Researcher: A histidine on one strand of the target, a PLAT domain-containing protein, meets several aromatic side chains of our nanobody.

The target sequence is MALHELTLDKLQHFTLLATTTITATGDQAAVDLAGYEGDVQIILSGTAAGAGADLTFRIEESDASGGTYTAATGGGFTVLGNAAYKEVITLNSNDLKRYIRLSCTAETGTASSSVTCFGFGLKKYG

The starting nanobody is QVQLQESGGGLVQAGGSLRLSCAASGNISSIDSMGWYRQAPGKEREFVAAIISVGGTLYADSVKGRFTISRDNAKNTVYLQMNSLKPEDTAVYYCASFRYDYWGQGTQVTVSS

A model of the two together, with the target as the first chain:
Amino acid sequence: MALHELTLDKLQHFTLLATTTITATGDQAAVDLAGYEGDVQIILSGTAAGAGADLTFRIEESDASGGTYTAATGGGFTVLGNAAYKEVITLNSNDLKRYIRLSCTAETGTASSSVTCFGFGLKKYG
Amino acid sequence: QVQLQESGGGLVQAGGSLRLSCAASGNISSIDSMGWYRQAPGKEREFVAAIISVGGTLYADSVKGRFTISRDNAKNTVYLQMNSLKPEDTAVYYCASFRYDYWGQGTQVTVSS
């Protein structure tokens, strides 16, 4: 179900990573997807990581905000390398666990990128 | 720290137009991922429009064709041009930064019949 096929009056953004310089692997704060339904679109953007440098990101999920996180199905991003980077992925909130986070799972070549990650989803009636 | 300040609200008759501004200040690098929400008394805040880093705009169905979001990078300002206003557009309008996860204080728009 694509976002343009739904009433966007209930659209809400959420932030997985406010713009930050990333130079190493690590996990970001979780976002609680309770109250969202249907597809979420997630946008990852960043500046070039540097010549010969790479960063690899994925969406991870958990049933508890402080729990064990595992890779979300379909939540992998292509490698952020030596070029300006933007990627959009779509995940279905019904297939995700309640909490998601952005994780940098690999860094090579002394990478440095100014990275942002945010998404959109439809809020349930409350 | 980033700050967002909305302006341009006011009272207007149905069918009229207003332009809202959202000026960003502080430690910012870009205003290319911003949006507008609105909240009427007793209702939940609802999405109005967004301009995002991939060059796209999104509009709520209730405003599509009447409202236009745009930006002026030199002024660090995002605009919402609101045409053909209706009484149901009456609300406090908030801007939000998606890059920094900040919200403005809001500006009141009142559309009289």

What surrounds that histidine?

Modeller: All structures and binding outcomes here are computed, not measured. Numbering each chain sequentially, without an antibody scheme, it is target H13, touched by binder Y37, F98 and W103. The site also includes target F118, F120, K86, T19 and a helix bearing D9.

Researcher: What happens with S53->W in CDR2 and Y100->Q in CDR3?

Modeller: Predicted affinity falls sharply. In the parent, the S53 backbone hydrogen-bonds to target K86 and Y100 rests against target T19. The variant cannot be placed reliably, so added bulk and the lost ring are both only suspects.

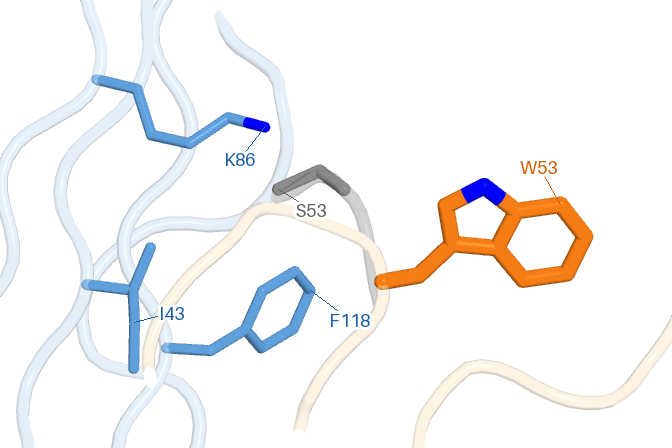
S53->W near target I43, K86 and F118, with the old side chain gray, the new one orange and target residues blue. In every panel, a dashed line is a polar contact in that particular model; the text goes by what most predictions agree on, which may be fewer bonds.

Researcher: And S33->T in CDR1, Y59->G in CDR2 and A96->R in CDR3?

Modeller: The modelled interface deteriorates badly. S33 touches target F118, while Y59 and A96 graze target L8 and H13. Arginine may crowd the histidine, but no dependable structure shows this.

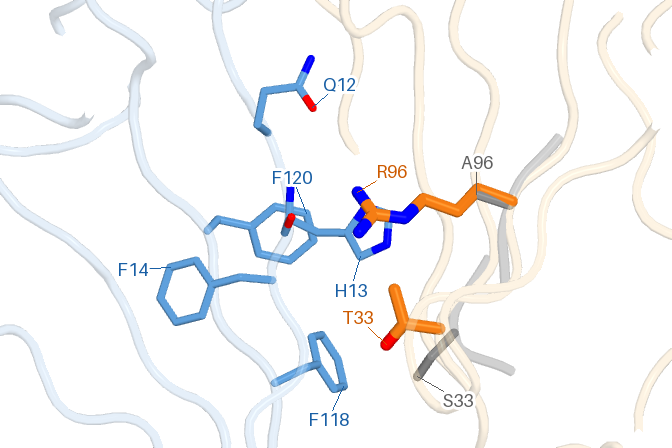
A96->R and S33->T, overlaid on the parent's pose, near target H13 and F118.

Researcher: What about I52->N, S53->D and V54->D, all in CDR2?

Modeller: Predicted affinity drops steeply, and the binding mode becomes uncertain. I52 lies against target F120, where polar asparagine may be a poor substitute. The other two positions face target K86, and their effects cannot be separated.

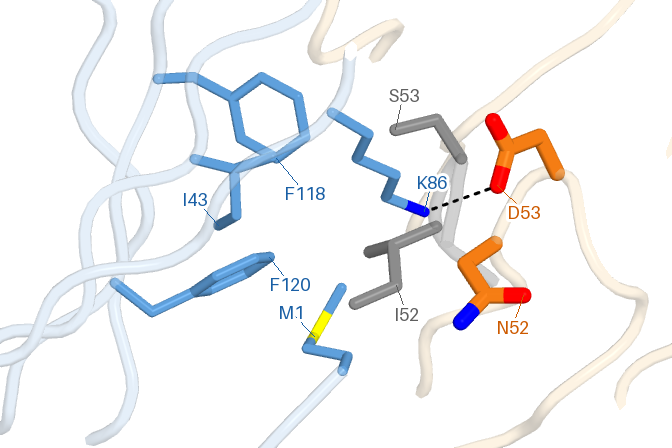
S53->D and I52->N near target K86, F118 and F120.

Researcher: How do Y59->V and, in CDR3, R99->Y fare?

Modeller: The modelled interface improves, making this the parent. V59 still just brushes target L8. Y99 keeps the backbone hydrogen bond to target T19 and gives up arginine's bond to T116, but lies against both T116 and F118. That aromatic contact may help, though neither mutation is isolated.

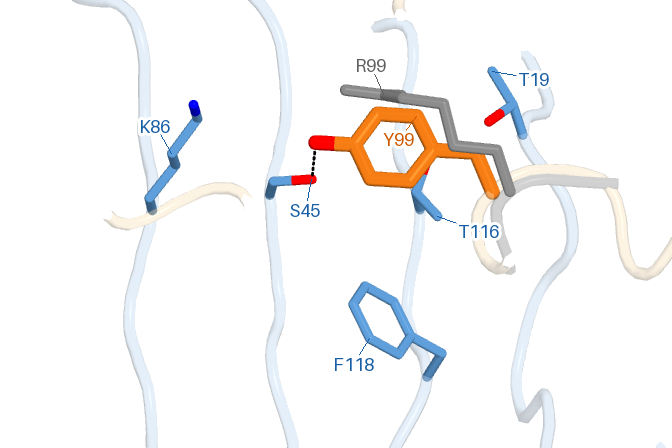
R99->Y beside target T19, T116 and F118.

Researcher: Suppose we make S33->G, S53->T and Y100->K.

Modeller: Predicted affinity falls, so the parent stays. T53 makes fuller contact with target K86, but G33 nearly loses F118, and K100 swaps tyrosine's contact with T19 for a glancing one with A18. The losses probably outweigh the gain.

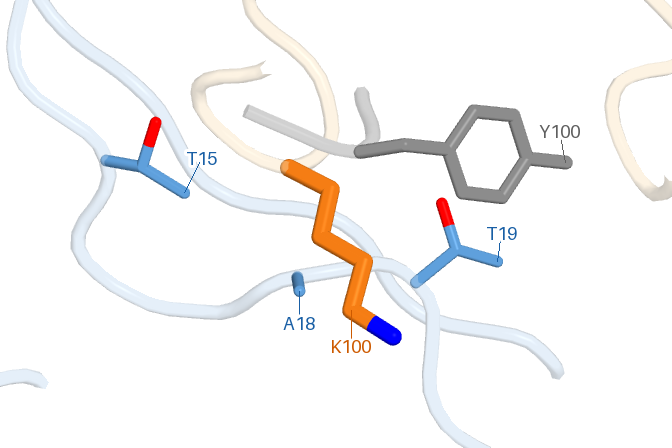
Y100->K near target T15, A18 and T19.

Researcher: What do I52->L, S53->D and V54->D do?

Modeller: Predicted affinity rises, and all three carry forward. Both aspartates form salt bridges with target K86, replacing uncharged contacts. L52 loses target F118 but keeps F120. The same aspartates fare badly alongside N52, which suggests position 52 needs a hydrophobic side chain, although the parents differ too.

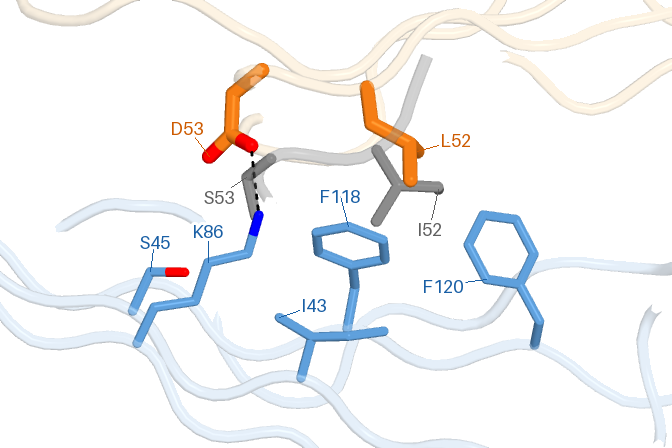
I52->L and S53->D near target K86, F118 and F120.

Researcher: In CDR3, what about F98->T with D101->N?

Modeller: The modelled interface deteriorates severely, leaving no trustworthy arrangement. In the parent, F98 spans target H13, F118 and F120, and its backbone hydrogen-bonds to T15, which D101 also touches. Threonine is probably too small to cover that surface.

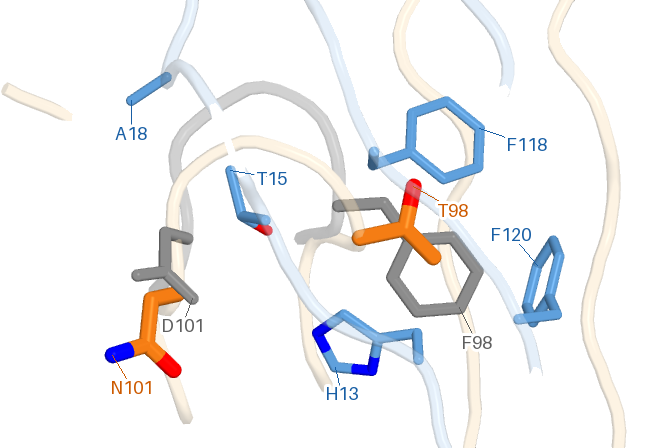
F98->T and D101->N, overlaid on the parent's pose, near target H13, T15, F118 and F120.

Researcher: And L58->I in CDR2 with Y99->Q?

Modeller: The modelled interface improves, giving a new parent. I58 keeps target F120 and also reaches L11, so its branched shape may suit this hydrophobic patch. Q99 loses tyrosine's contacts with target T116 and F118 while retaining the backbone bonds to T19. The ring is therefore dispensable here, though the loss itself does not explain the gain.

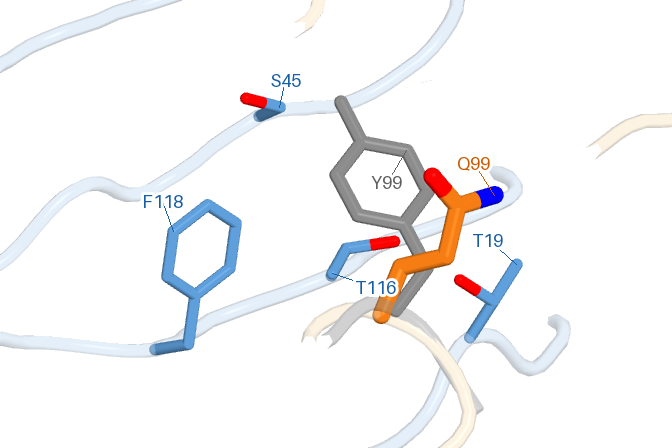
Y99->Q beside target T19, T116 and F118.

Researcher: What comes of D54->Q with Y100->T?

Modeller: There is a large fall in predicted affinity, and the docking is unreliable. Neutral glutamine cannot keep the salt bridge to target K86, and threonine offers T19 less surface than tyrosine. Either could matter.

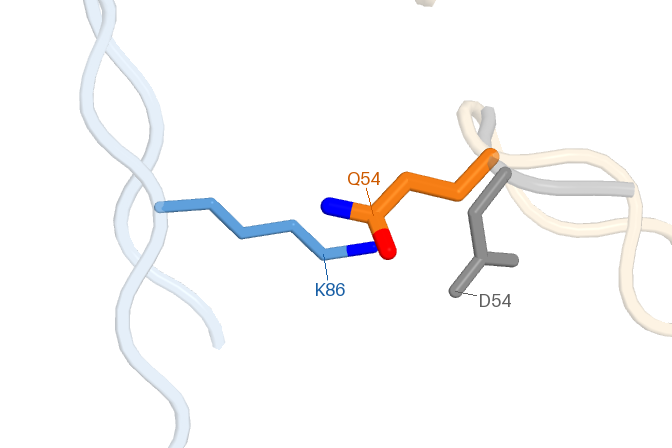
D54->Q, overlaid on the parent's pose, beside target K86.

Researcher: How about S33->M, with S97->R and D101->G in CDR3?

Modeller: The modelled interface deteriorates drastically, with no credible placement. Long side chains replace serines next to target F118 and H13, possibly crowding them, and glycine removes the side chain that meets target T15.

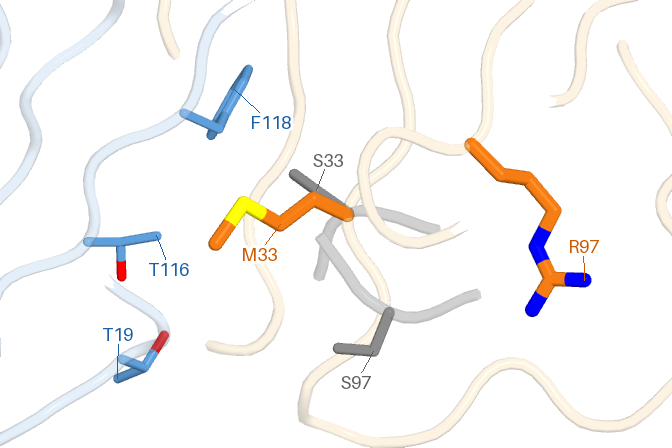
S33->M and S97->R near target T19, T116 and F118.

Researcher: What if D54->T accompanies F98->G?

Modeller: Predicted affinity plunges, and the complex is poorly defined. The variant removes both a charge facing target K86 and the ring spanning H13, F118 and F120. Glycine may also loosen CDR3.

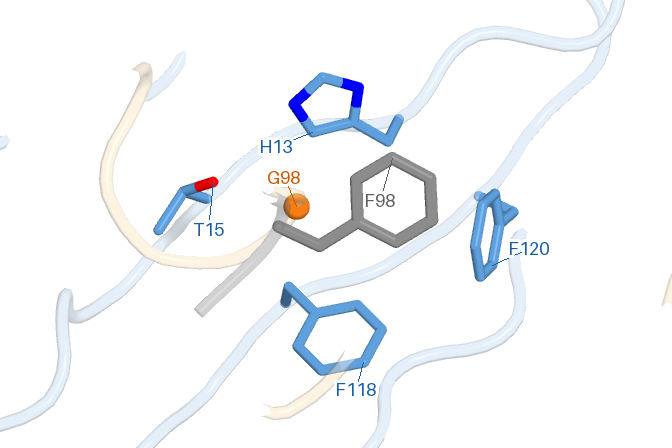
F98->G, overlaid on the parent's pose, near target H13, F118 and F120.

Researcher: And I58->M with Q99->R?

Modeller: The modelled interface deteriorates greatly. Yet M58 still touches target L11 and F120, and R99, the starting residue, keeps the backbone bonds to T19. Binder F98 loses its backbone bond to target T15, but the contacts hardly explain so large a change.

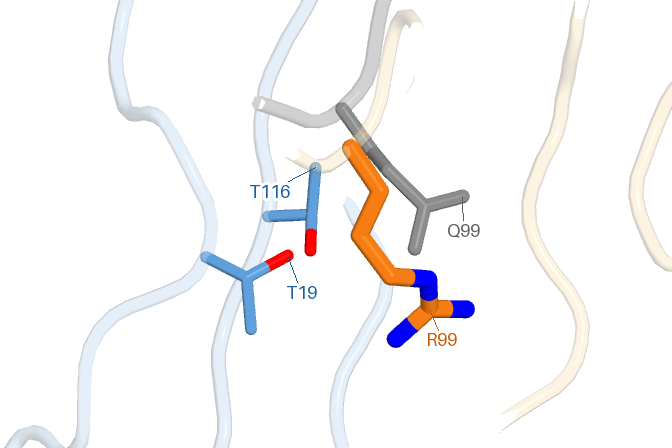
Q99->R beside target T19 and T116.

Researcher: What follows from F98->L, Q99->V and Y100->S?

Modeller: Predicted affinity falls. L98 still reaches target H13, F118 and F120 but lacks the bond to T15. V99 meets T116 and F118 while losing the bonds to T19, and S100 only skims T15 and A18. Binder L52, I58 and D101 also lose contacts, suggesting that the rewritten loop shifts the wider fit.

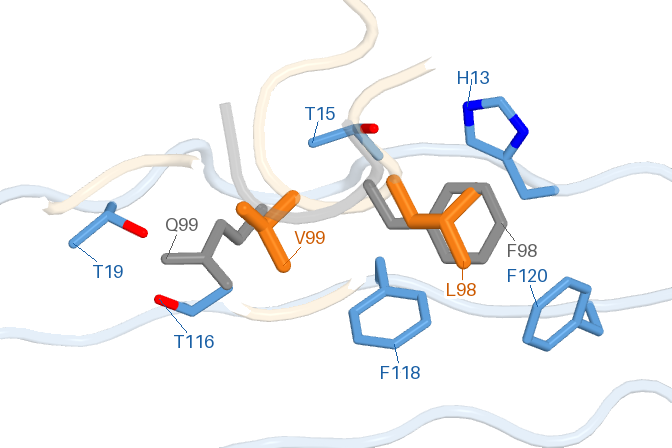
Q99->V and F98->L near target H13, T19, F118 and F120.

Researcher: How does the combination of F98->D, Y100->L and D101->N do?

Modeller: The modelled interface deteriorates heavily, and its geometry is unresolved. Burying a charge against target F118 and F120 is probably costly, but the side chains meeting target T19 and T15 change as well.

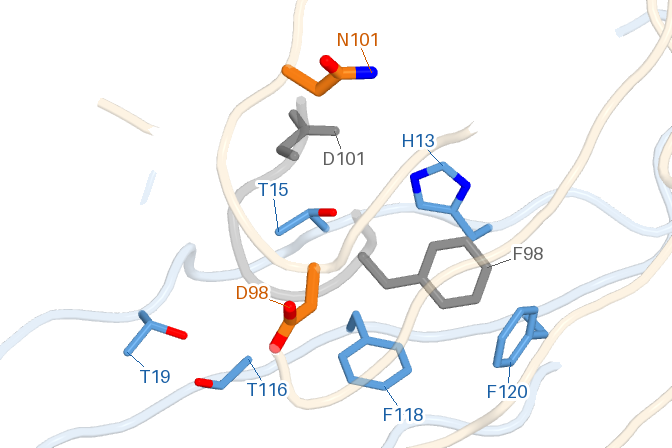
F98->D and D101->N, overlaid on the parent's pose, near target H13, T15, F118 and F120.

Researcher: What about I58->K with F98->S?

Modeller: Predicted affinity falls a long way, with no convincing complex. Lysine brings a charge toward target L11 and F120, and serine is much smaller than the ring it replaces. Both plausibly undermine the hydrophobic patch.

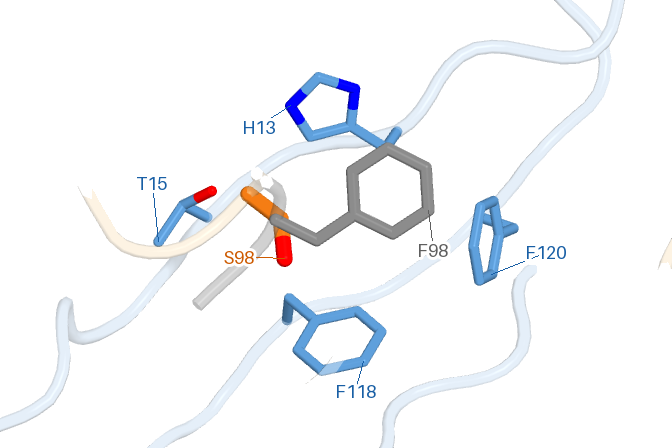
F98->S, overlaid on the parent's pose, near target H13, F118 and F120.

Researcher: And I58->F with F98->H?

Modeller: The modelled interface deteriorates sharply, and the orientation is in doubt. Phenylalanine may be too bulky between target L11 and F120, while histidine keeps a ring at 98 but makes it more polar. Neither is tested alone.

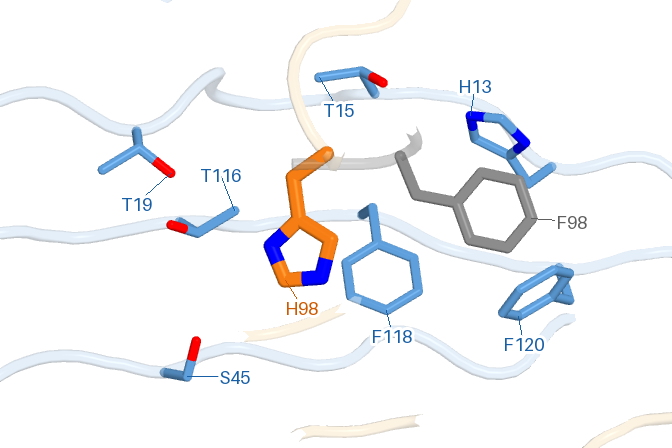
F98->H near target H13, F118 and F120.

Researcher: Which design is best overall?

Modeller: The current parent, carrying I52->L, S53->D, V54->D, L58->I, Y59->V and R99->Q relative to the start. Its predicted affinity is far higher, and its interface is modelled with confidence.

Its sequence is QVQLQESGGGLVQAGGSLRLSCAASGNISSIDSMGWYRQAPGKEREFVAAILDDGGTIVADSVKGRFTISRDNAKNTVYLQMNSLKPEDTAVYYCASFQYDYWGQGTQVTVSS

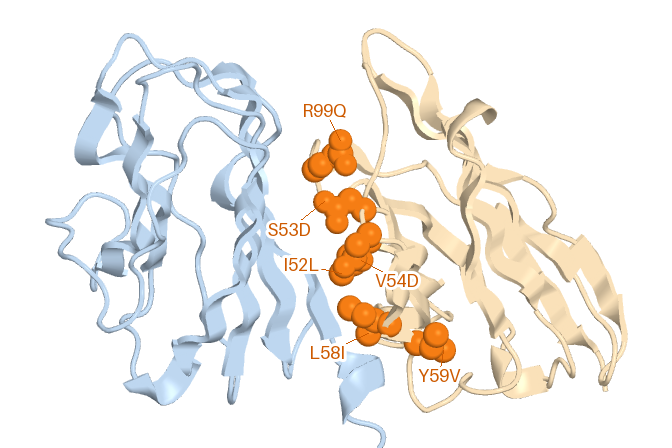
The final complex, with the target pale blue, the binder pale orange and side chains that differ from the start as orange spheres.

Researcher: So what does this target want from a binder?

Modeller: The predictions favor hydrophobic cover for target L11, F118 and F120, supplied by binder F98, L52 and I58, with a small S33 alongside. They also favor aspartates at 53 and 54 facing target K86. Position 99 accepts different side chains, and the improved designs all keep its backbone bonded to target T19, with Y100 and D101 touching T19 and T15. The framework contributes too, though its contacts go untested: Y37 and W103 meet target H13, while F47, D61 and S62 hydrogen-bond to target D9.

The predictions argue against small or polar replacements at 98, a polar 52, losing Y100 or the charge at 54, and long side chains at 33, 96 or 97. Because mutations always come in groups, each of these preferences remains an inference.